# Reshaping a nanobody against a Comamonas fucosyltransferase

A tyrosine, the last of three in a row, sat on a strand in the surface we will explore today, with more aromatic rings and charged side chains around it. That surface belonged to a Comamonas 4-alpha-L-fucosyltransferase, possibly just one domain of it, and our binder was a nanobody. All structures and binding effects here were computed rather than measured, and they may be mistaken.

The target: MNTDIMRVEFSHHIDASEADAEGFYEYYYEYDIYRFTLGGLSLVVRSYSDTWEQASVLRLEEAGKSRPLQPKDLKMPLVQQAREHLQSLGKQELRWFNPRHARYDPL

The starting nanobody: QVQLVESGGGLVQAGGSLRLSCAASGFIEGVWRMEWYRQAPGKEREGVAIIVSGGHGTRYADSVKGRFTISRDNAKNTVYLQMNSLKPEDTAVYYCNVYVKLDGGLTADYWGQGTQVTVSA

A model of the two together, with the target as the first chain:
Amino acid sequence: MNTDIMRVEFSHHIDASEADAEGFYEYYYEYDIYRFTLGGLSLVVRSYSDTWEQASVLRLEEAGKSRPLQPKDLKMPLVQQAREHLQSLGKQELRWFNPRHARYDPL
Amino acid sequence: QVQLVESGGGLVQAGGSLRLSCAASGFIEGVWRMEWYRQAPGKEREGVAIIVSGGHGTRYADSVKGRFTISRDNAKNTVYLQMNSLKPEDTAVYYCNVYVKLDGGLTADYWGQGTQVTVSA
Repeated sequence: MNTDIMRVEFSHHIDASEADAEGFYEYYYEYDIYRFTLGGLSLVVRSYSDTWEQASVLRLEEAGKSRPLQPKDLKMPLVQQAREHLQSLGKQELRWFNPRHARYDPL
Repeated sequence: QVQLVESGGGLVQAGGSLRLSCAASGFIEGVWRMEWYRQAPGKEREGVAIIVSGGHGTRYADSVKGRFTISRDNAKNTVYLQMNSLKPEDTAVYYCNVYVKLDGGLTADYWGQGTQVTVSA
């Protein structure tokens, strides 16, 4: 049983063009990155500010290496606790890219 | 497989209003720009309206300024085109086009199938 407390790190990002004279941006998007760490594993999640109730799991990280999630990973304590944390923030549509289906699936 | 579905087109008399919708059929994220285009019979497709994510701007073709309004419902990932004071020359198939950010800094776009708007005199 892993009894460590999950750590949550948060960062806010803006990726945008410069605005023109009328205040129009050619592109603008804004998102948060959450990093959940438990027992030496980290789960990285992105949530765009425009669609704040959605979040996408990007990858798992361990010892400086990263990989996508596999279906078997969904039962990991890290993933379950991260889901609960995100849901407590109002994130109601959680997704992950499932390489076996080549699409985003519900978490 | 994300598909865009337009709806809300139809037949309306000049001076009337319609509201077009464009919604994704599956999960979509990283949308940074959404556009409406139209194509009348025998004419080239032309841009109508643009909205950039985050409330950072809209643009309109001169022919529709003051009559059309583009907006977005972020919770539903749906873009709208409110068309007021419609004229016969607004008759066209209307298409939505959505640009998304992919991993690695790449971009992609999606197109809807179109919805017919017919404005009678």

Numbering ran sequentially along each chain, with no antibody scheme. In each round a script made swaps in the baseline, the best binder so far.

## Round 1: S53R, G104E

With S53R and G104E, predicted engagement with the target likely remained steady, so the baseline stayed. In CDR2, Ser53 had hydrogen-bonded to target Asp50. Arginine made a salt bridge there and reached target Tyr48 and Thr51. But Glu104 in CDR3 found no lasting partner, and binder Asp103 lost its salt bridge to target Arg46, so gains and losses may have cancelled.

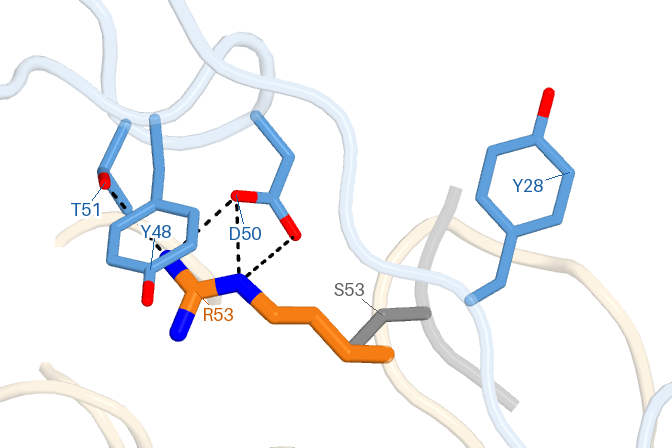
S53R near target Tyr28, Tyr48, Asp50 and Thr51, with the old side chain gray, the new one orange and target residues blue. These views use one predicted model apiece and draw its polar contacts as dashes; some don't hold up in repeat predictions, and the text doesn't count them.

## Round 2: I28R, V52P

The I28R and V52P swaps seemed to hurt predicted binding badly. Binder Ile28 had only grazed target Gln54, while Val52 had rested on target Phe24, Tyr25 and Tyr27. Proline might have distorted CDR2, but the variant gave no reliable pose, so we could not assign blame.

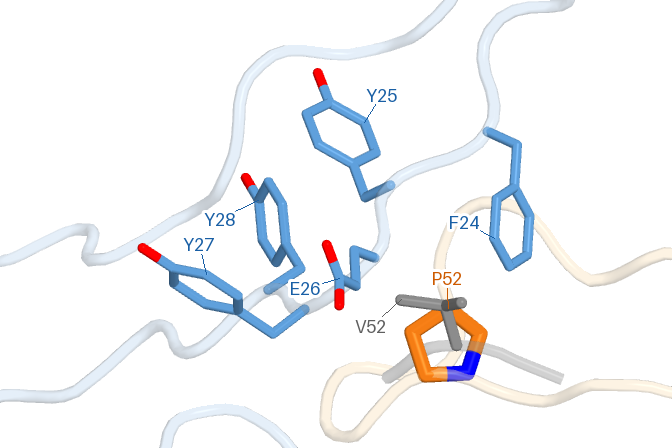
V52P beside the target stretch from Phe24 to Tyr28.

## Round 3: K101H, G105A

The K101H and G105A variant showed greatly improved predicted binding and became the baseline. In CDR3, Lys101 had paired with target Asp15 and leaned on target Tyr29. Histidine gave up the salt bridge but nestled among target Tyr29, Tyr31 and Tyr48, hydrogen-bonding to the last. A compact polar ring plausibly suited that aromatic cluster. Ala105 only brushed target Tyr29, although we never saw the two swaps apart.

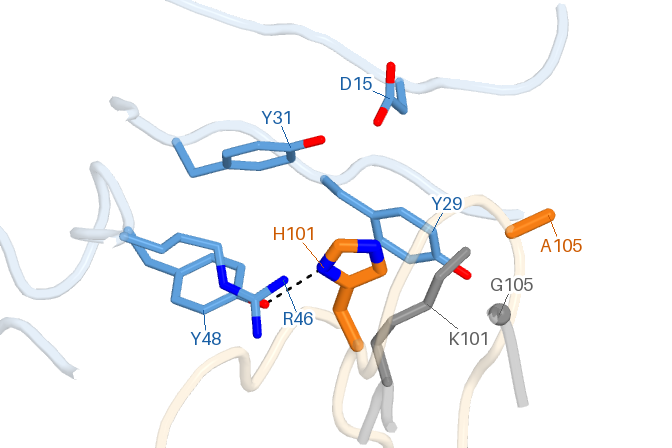
K101H and G105A with target Asp15, Tyr29, Tyr31, Arg46 and Tyr48.

## Round 4: G30I, S53T, H101K, L102I

With G30I, S53T, H101K and L102I, modelled engagement likely faded, and we kept the baseline. The pose shifted. Ile30 packed on target Tyr48, and Thr53 still bonded to target Asp50, though not to the target backbone at Tyr28. Lys101 kept only Tyr29 of the target's three rings, and Ile102 lacked leucine's backbone bond to target Arg46. Those CDR3 losses offered a plausible explanation.

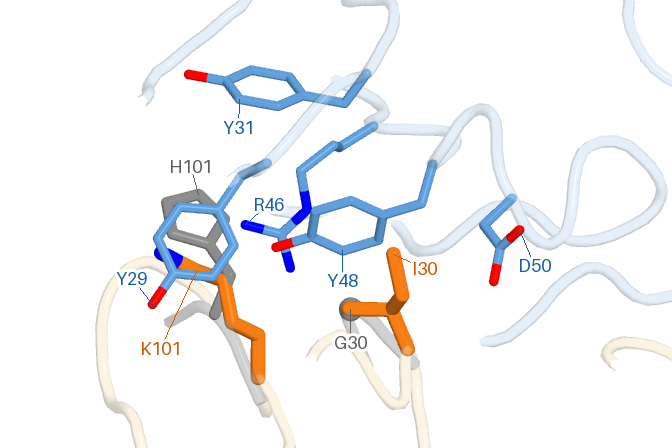
H101K and G30I with target Tyr29, Tyr31, Arg46, Tyr48 and Asp50.

## Round 5: I50F, G54E

In the model, I50F and G54E seemed to do serious harm, and both were dropped. Binder Phe50 packed on target Phe24, as isoleucine had. Glu54, however, lost glycine's backbone bond to target Asp50, and binder Ser53 let go of that aspartate too. Placing one acid near another may have unsettled CDR2.

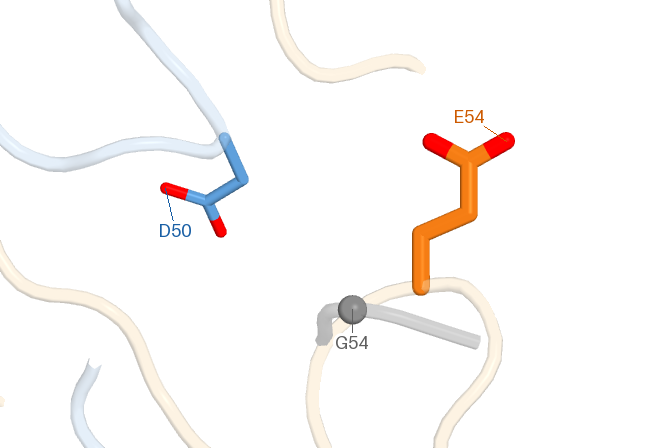
G54E next to target Asp50.

## Round 6: G30R, A105D

The G30R and A105D variant showed reduced predicted binding and was set aside. Where glycine had hardly reached the target, Arg30 packed on its Tyr48 and paired with its Asp50. Asp105 merely skimmed target Arg46. The pose moved, and binder Phe27 traded target Glu93 and Arg95 for Phe97. Notice that a new salt bridge did not guarantee a better prediction.

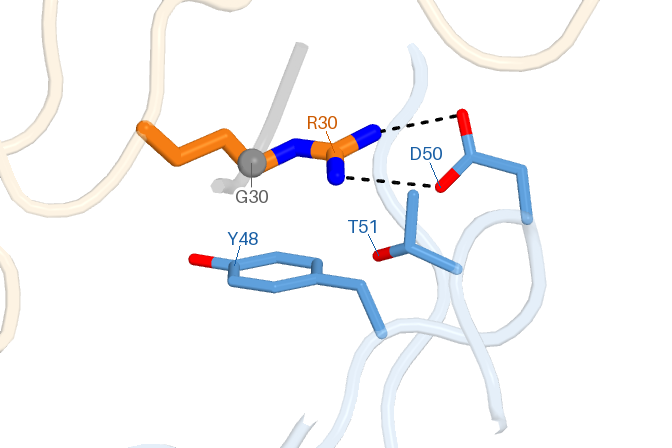
G30R with target Tyr48, Asp50 and Thr51.

## Round 7: F27Y, I28E, D103G, G104F

With F27Y, I28E, D103G and G104F, computed engagement likely faded sharply, leaving the baseline in place. Binder Phe27 had packed on target Glu93, Arg95 and Tyr104, while the other three positions had made only glancing contact. No trustworthy pose emerged, so contacts could not explain the drop.

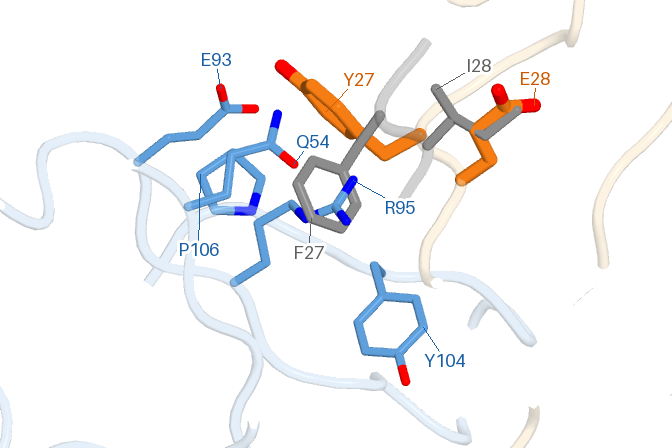
F27Y and I28E near target Gln54, Glu93, Arg95, Tyr104 and Pro106.

## Round 8: F27S, G30Y

The F27S and G30Y swaps seemed to help predicted binding, and both were carried forward. In CDR1, Ser27 gave up phenylalanine's packing and bonded to the backbone of target Ala102. Tyr30 filled the space glycine had left, packing on target Tyr48 and Asp50 and hydrogen-bonding to the latter. Its ring and hydroxyl could serve both neighbors at once. As the pose shifted, the backbones of binder Ile28 and Glu29 bonded to target Arg95.

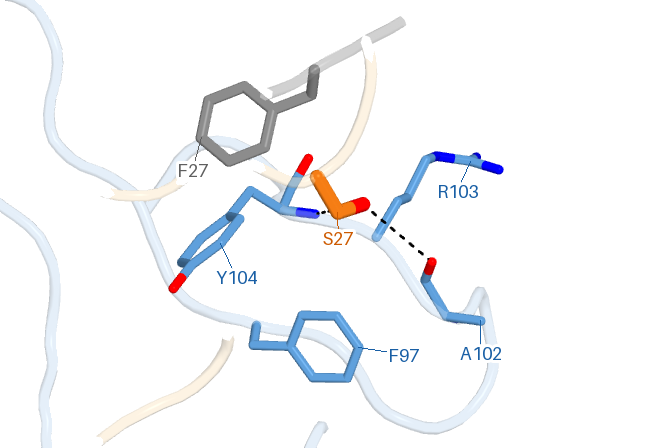
F27S near target Phe97, Ala102, Arg103 and Tyr104, with the old binder laid onto the new pose.

## Round 9: G104E, L106N

The G104E and L106N variant showed improved binding in the prediction and became the baseline. Binder Gly104 had offered a backbone bond to target Arg46. Glutamate instead lay against target Leu58 and formed a salt bridge with target Arg59, while position 106 stayed unengaged. This same glutamate had found no partner in round 1, so its usefulness probably depended on the surrounding loop and pose.

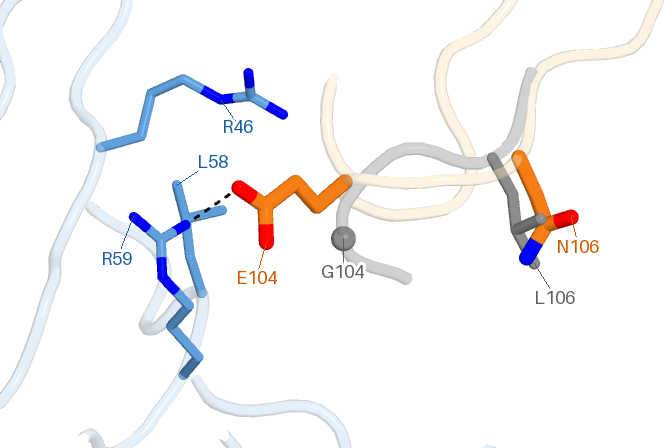
G104E and L106N with target Arg46, Leu58 and Arg59.

## Round 10: V52L, Y99N

With V52L and Y99N, predicted engagement likely fell steeply, and neither swap was kept. Leu52 held target Phe24 but lost valine's contact with target Tyr27. Asn99 gained a hydrogen bond to target Tyr29, while binder Glu104 slipped off target Leu58. Binder Tyr99 had lacked any steady target contact, but it may have supported the shape of CDR3.

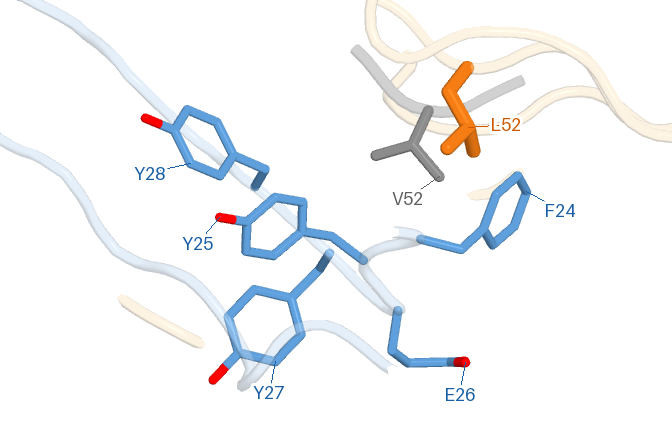
V52L beside the target stretch from Phe24 to Tyr28.

## Round 11: Y30G, E104G

The Y30G and E104G swaps seemed very damaging in the model, so the baseline held. Gly30 lost the hold on target Asp50 and scarcely met target Tyr48. Gly104 gave up target Leu58 and Arg59. The pose shifted, and CDR1's backbone bonds to target Arg95 disappeared. Removing two anchoring side chains together probably accounted for the loss.

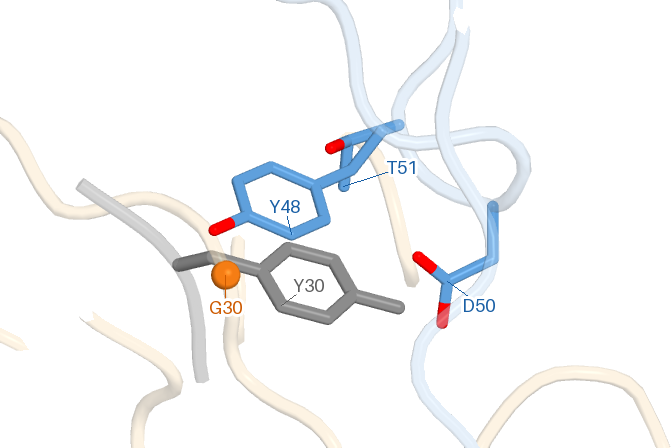
Y30G with target Tyr48, Asp50 and Thr51.

## Round 12: S27I, E104V

The S27I and E104V variant showed weaker predicted binding and was discarded. Ile27 packed on target Phe97, which serine had only brushed. Val104 retained target Leu58 but, having no charge, could not pair with target Arg59. Binder Glu29 also left target Tyr104. The extra hydrophobic contact apparently did not cover those losses.

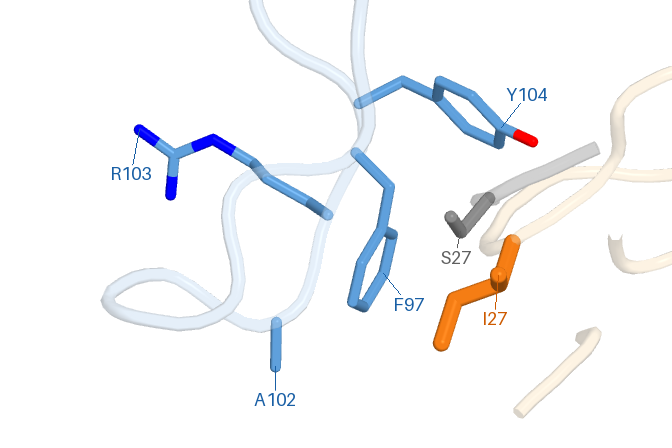
S27I near target Phe97, Ala102, Arg103 and Tyr104.

## Round 13: S27K, V52L, S53R, T107S

With S27K, V52L, S53R and T107S, modelled engagement likely intensified, giving a new baseline. Lys27 packed on target Phe97, presumably through its long carbon chain, and Leu52 kept target Phe24 but not Tyr27. Arg53 traded serine's bond to the target backbone at Tyr28 for a salt bridge with target Asp50. Ser107 bonded to target Tyr29, where threonine had been idle. In the shifted pose, binder Trp32 gained target Tyr25. No single swap could claim the credit.

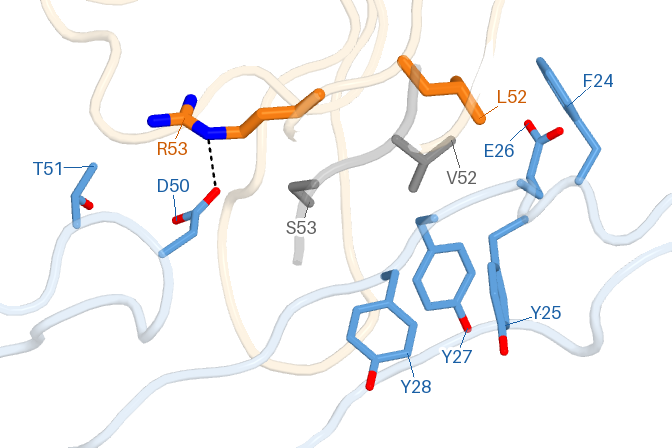
V52L and S53R with target Phe24 through Tyr28, Asp50 and Thr51.

## Round 14: Y30G, H101D

The Y30G and H101D swaps seemed to hurt predicted binding severely and were not kept. Gly30 surrendered tyrosine's packing on target Tyr29, Tyr48 and Asp50. Asp101 kept the hydrogen bond to target Tyr48 and gained a salt bridge with target Arg46, but no longer packed on target Tyr31 or Tyr48. The new charge pair seemed a poor exchange for two rings.

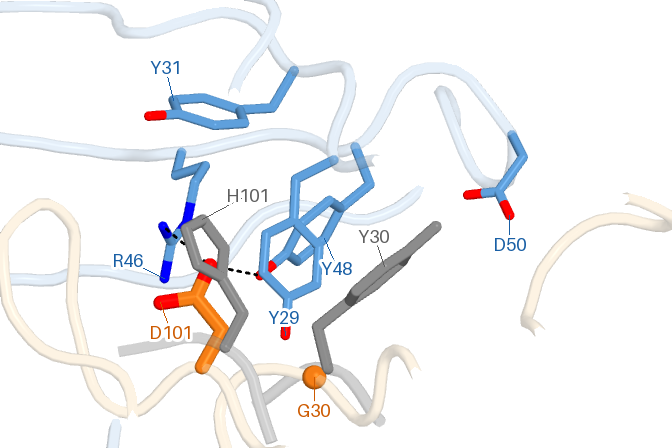
H101D and Y30G with target Tyr29, Tyr31, Arg46, Tyr48 and Asp50.

## Round 15: K27H, L52V

The K27H and L52V variant showed much reduced computed binding, and the baseline stood. Both residues actually touched more: His27 added target Tyr104 to Phe97, and Val52 added target Glu26 and Tyr27 to Phe24. Elsewhere, though, binder Trp32 lost target Tyr25 and binder Tyr30 lost target Tyr29. Those indirect losses may have mattered, but the contacts did not clearly explain so large a fall.

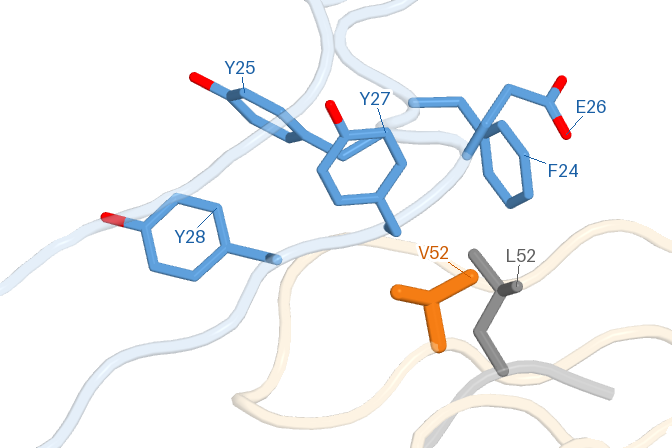
L52V beside the target stretch from Phe24 to Tyr28.

## Round 16: Y30Q, Y99W

With Y30Q and Y99W, predicted engagement likely weakened greatly, and both were dropped. Gln30 preserved the contact with target Tyr48 and the hydrogen bond to target Asp50, but lost the packing on target Tyr29 and Asp50. Trp99, like the tyrosine before it, only skirted the target. Either the missing ring at 30 or the added bulk at 99 could have been responsible.

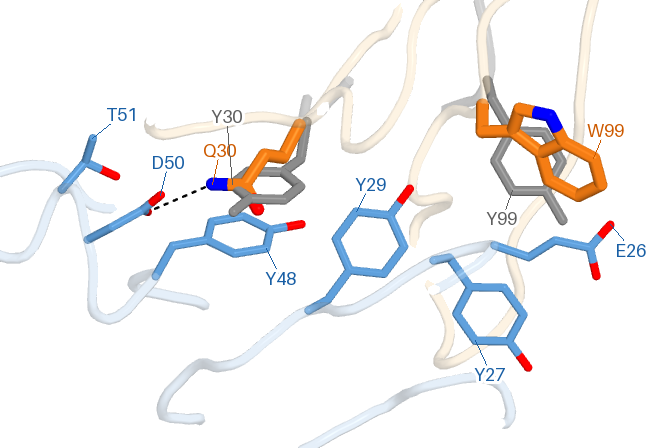
Y30Q and Y99W with target Glu26, Tyr27, Tyr29, Tyr48, Asp50 and Thr51.

## What the predictions favored

The best design overall came from round 13 and included the swaps from rounds 3, 8 and 9. Its predicted binding was far better than the starting nanobody's, with a confidently modelled interface.

The final nanobody: QVQLVESGGGLVQAGGSLRLSCAASGKIEYVWRMEWYRQAPGKEREGVAIILRGGHGTRYADSVKGRFTISRDNAKNTVYLQMNSLKPEDTAVYYCNVYVHLDEANSADYWGQGTQVTVSA

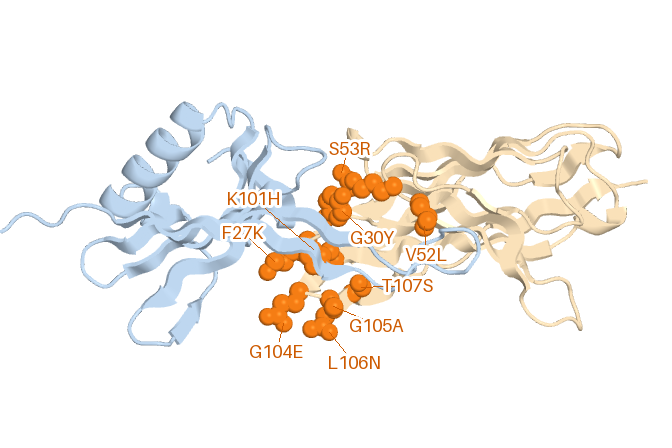
The whole final complex, with the target pale blue, the binder pale orange and side chains that differ from the start as orange spheres.

So what did this target want? The predictions favored rings against its tyrosines, ideally with a polar group attached. Binder His101 met target Tyr29, Tyr31 and Tyr48, binder Tyr30 spanned target Tyr29, Tyr48 and Asp50, and binder Trp32 lay along target Tyr25 through Tyr29. Aliphatic side chains at binder positions 50 and 52 covered target Phe24, and Lys27 rested on target Phe97.

Complementary charges surrounded that core. Binder Glu29 paired with target Arg46, binder Arg53 with target Asp50, and binder Arg59 with target Asp20 and Glu22. Binder Glu104 was favored when it could reach target Arg59, though that bridge was not among the final contacts.

Since swaps always came in groups, the cautions remained inferences. The predictions argued against giving up the rings at binder positions 30 and 101, replacing Tyr99, or placing proline at 52 or an acid at 54. Above all, they favored preserving the aromatic packing over trading it for another salt bridge.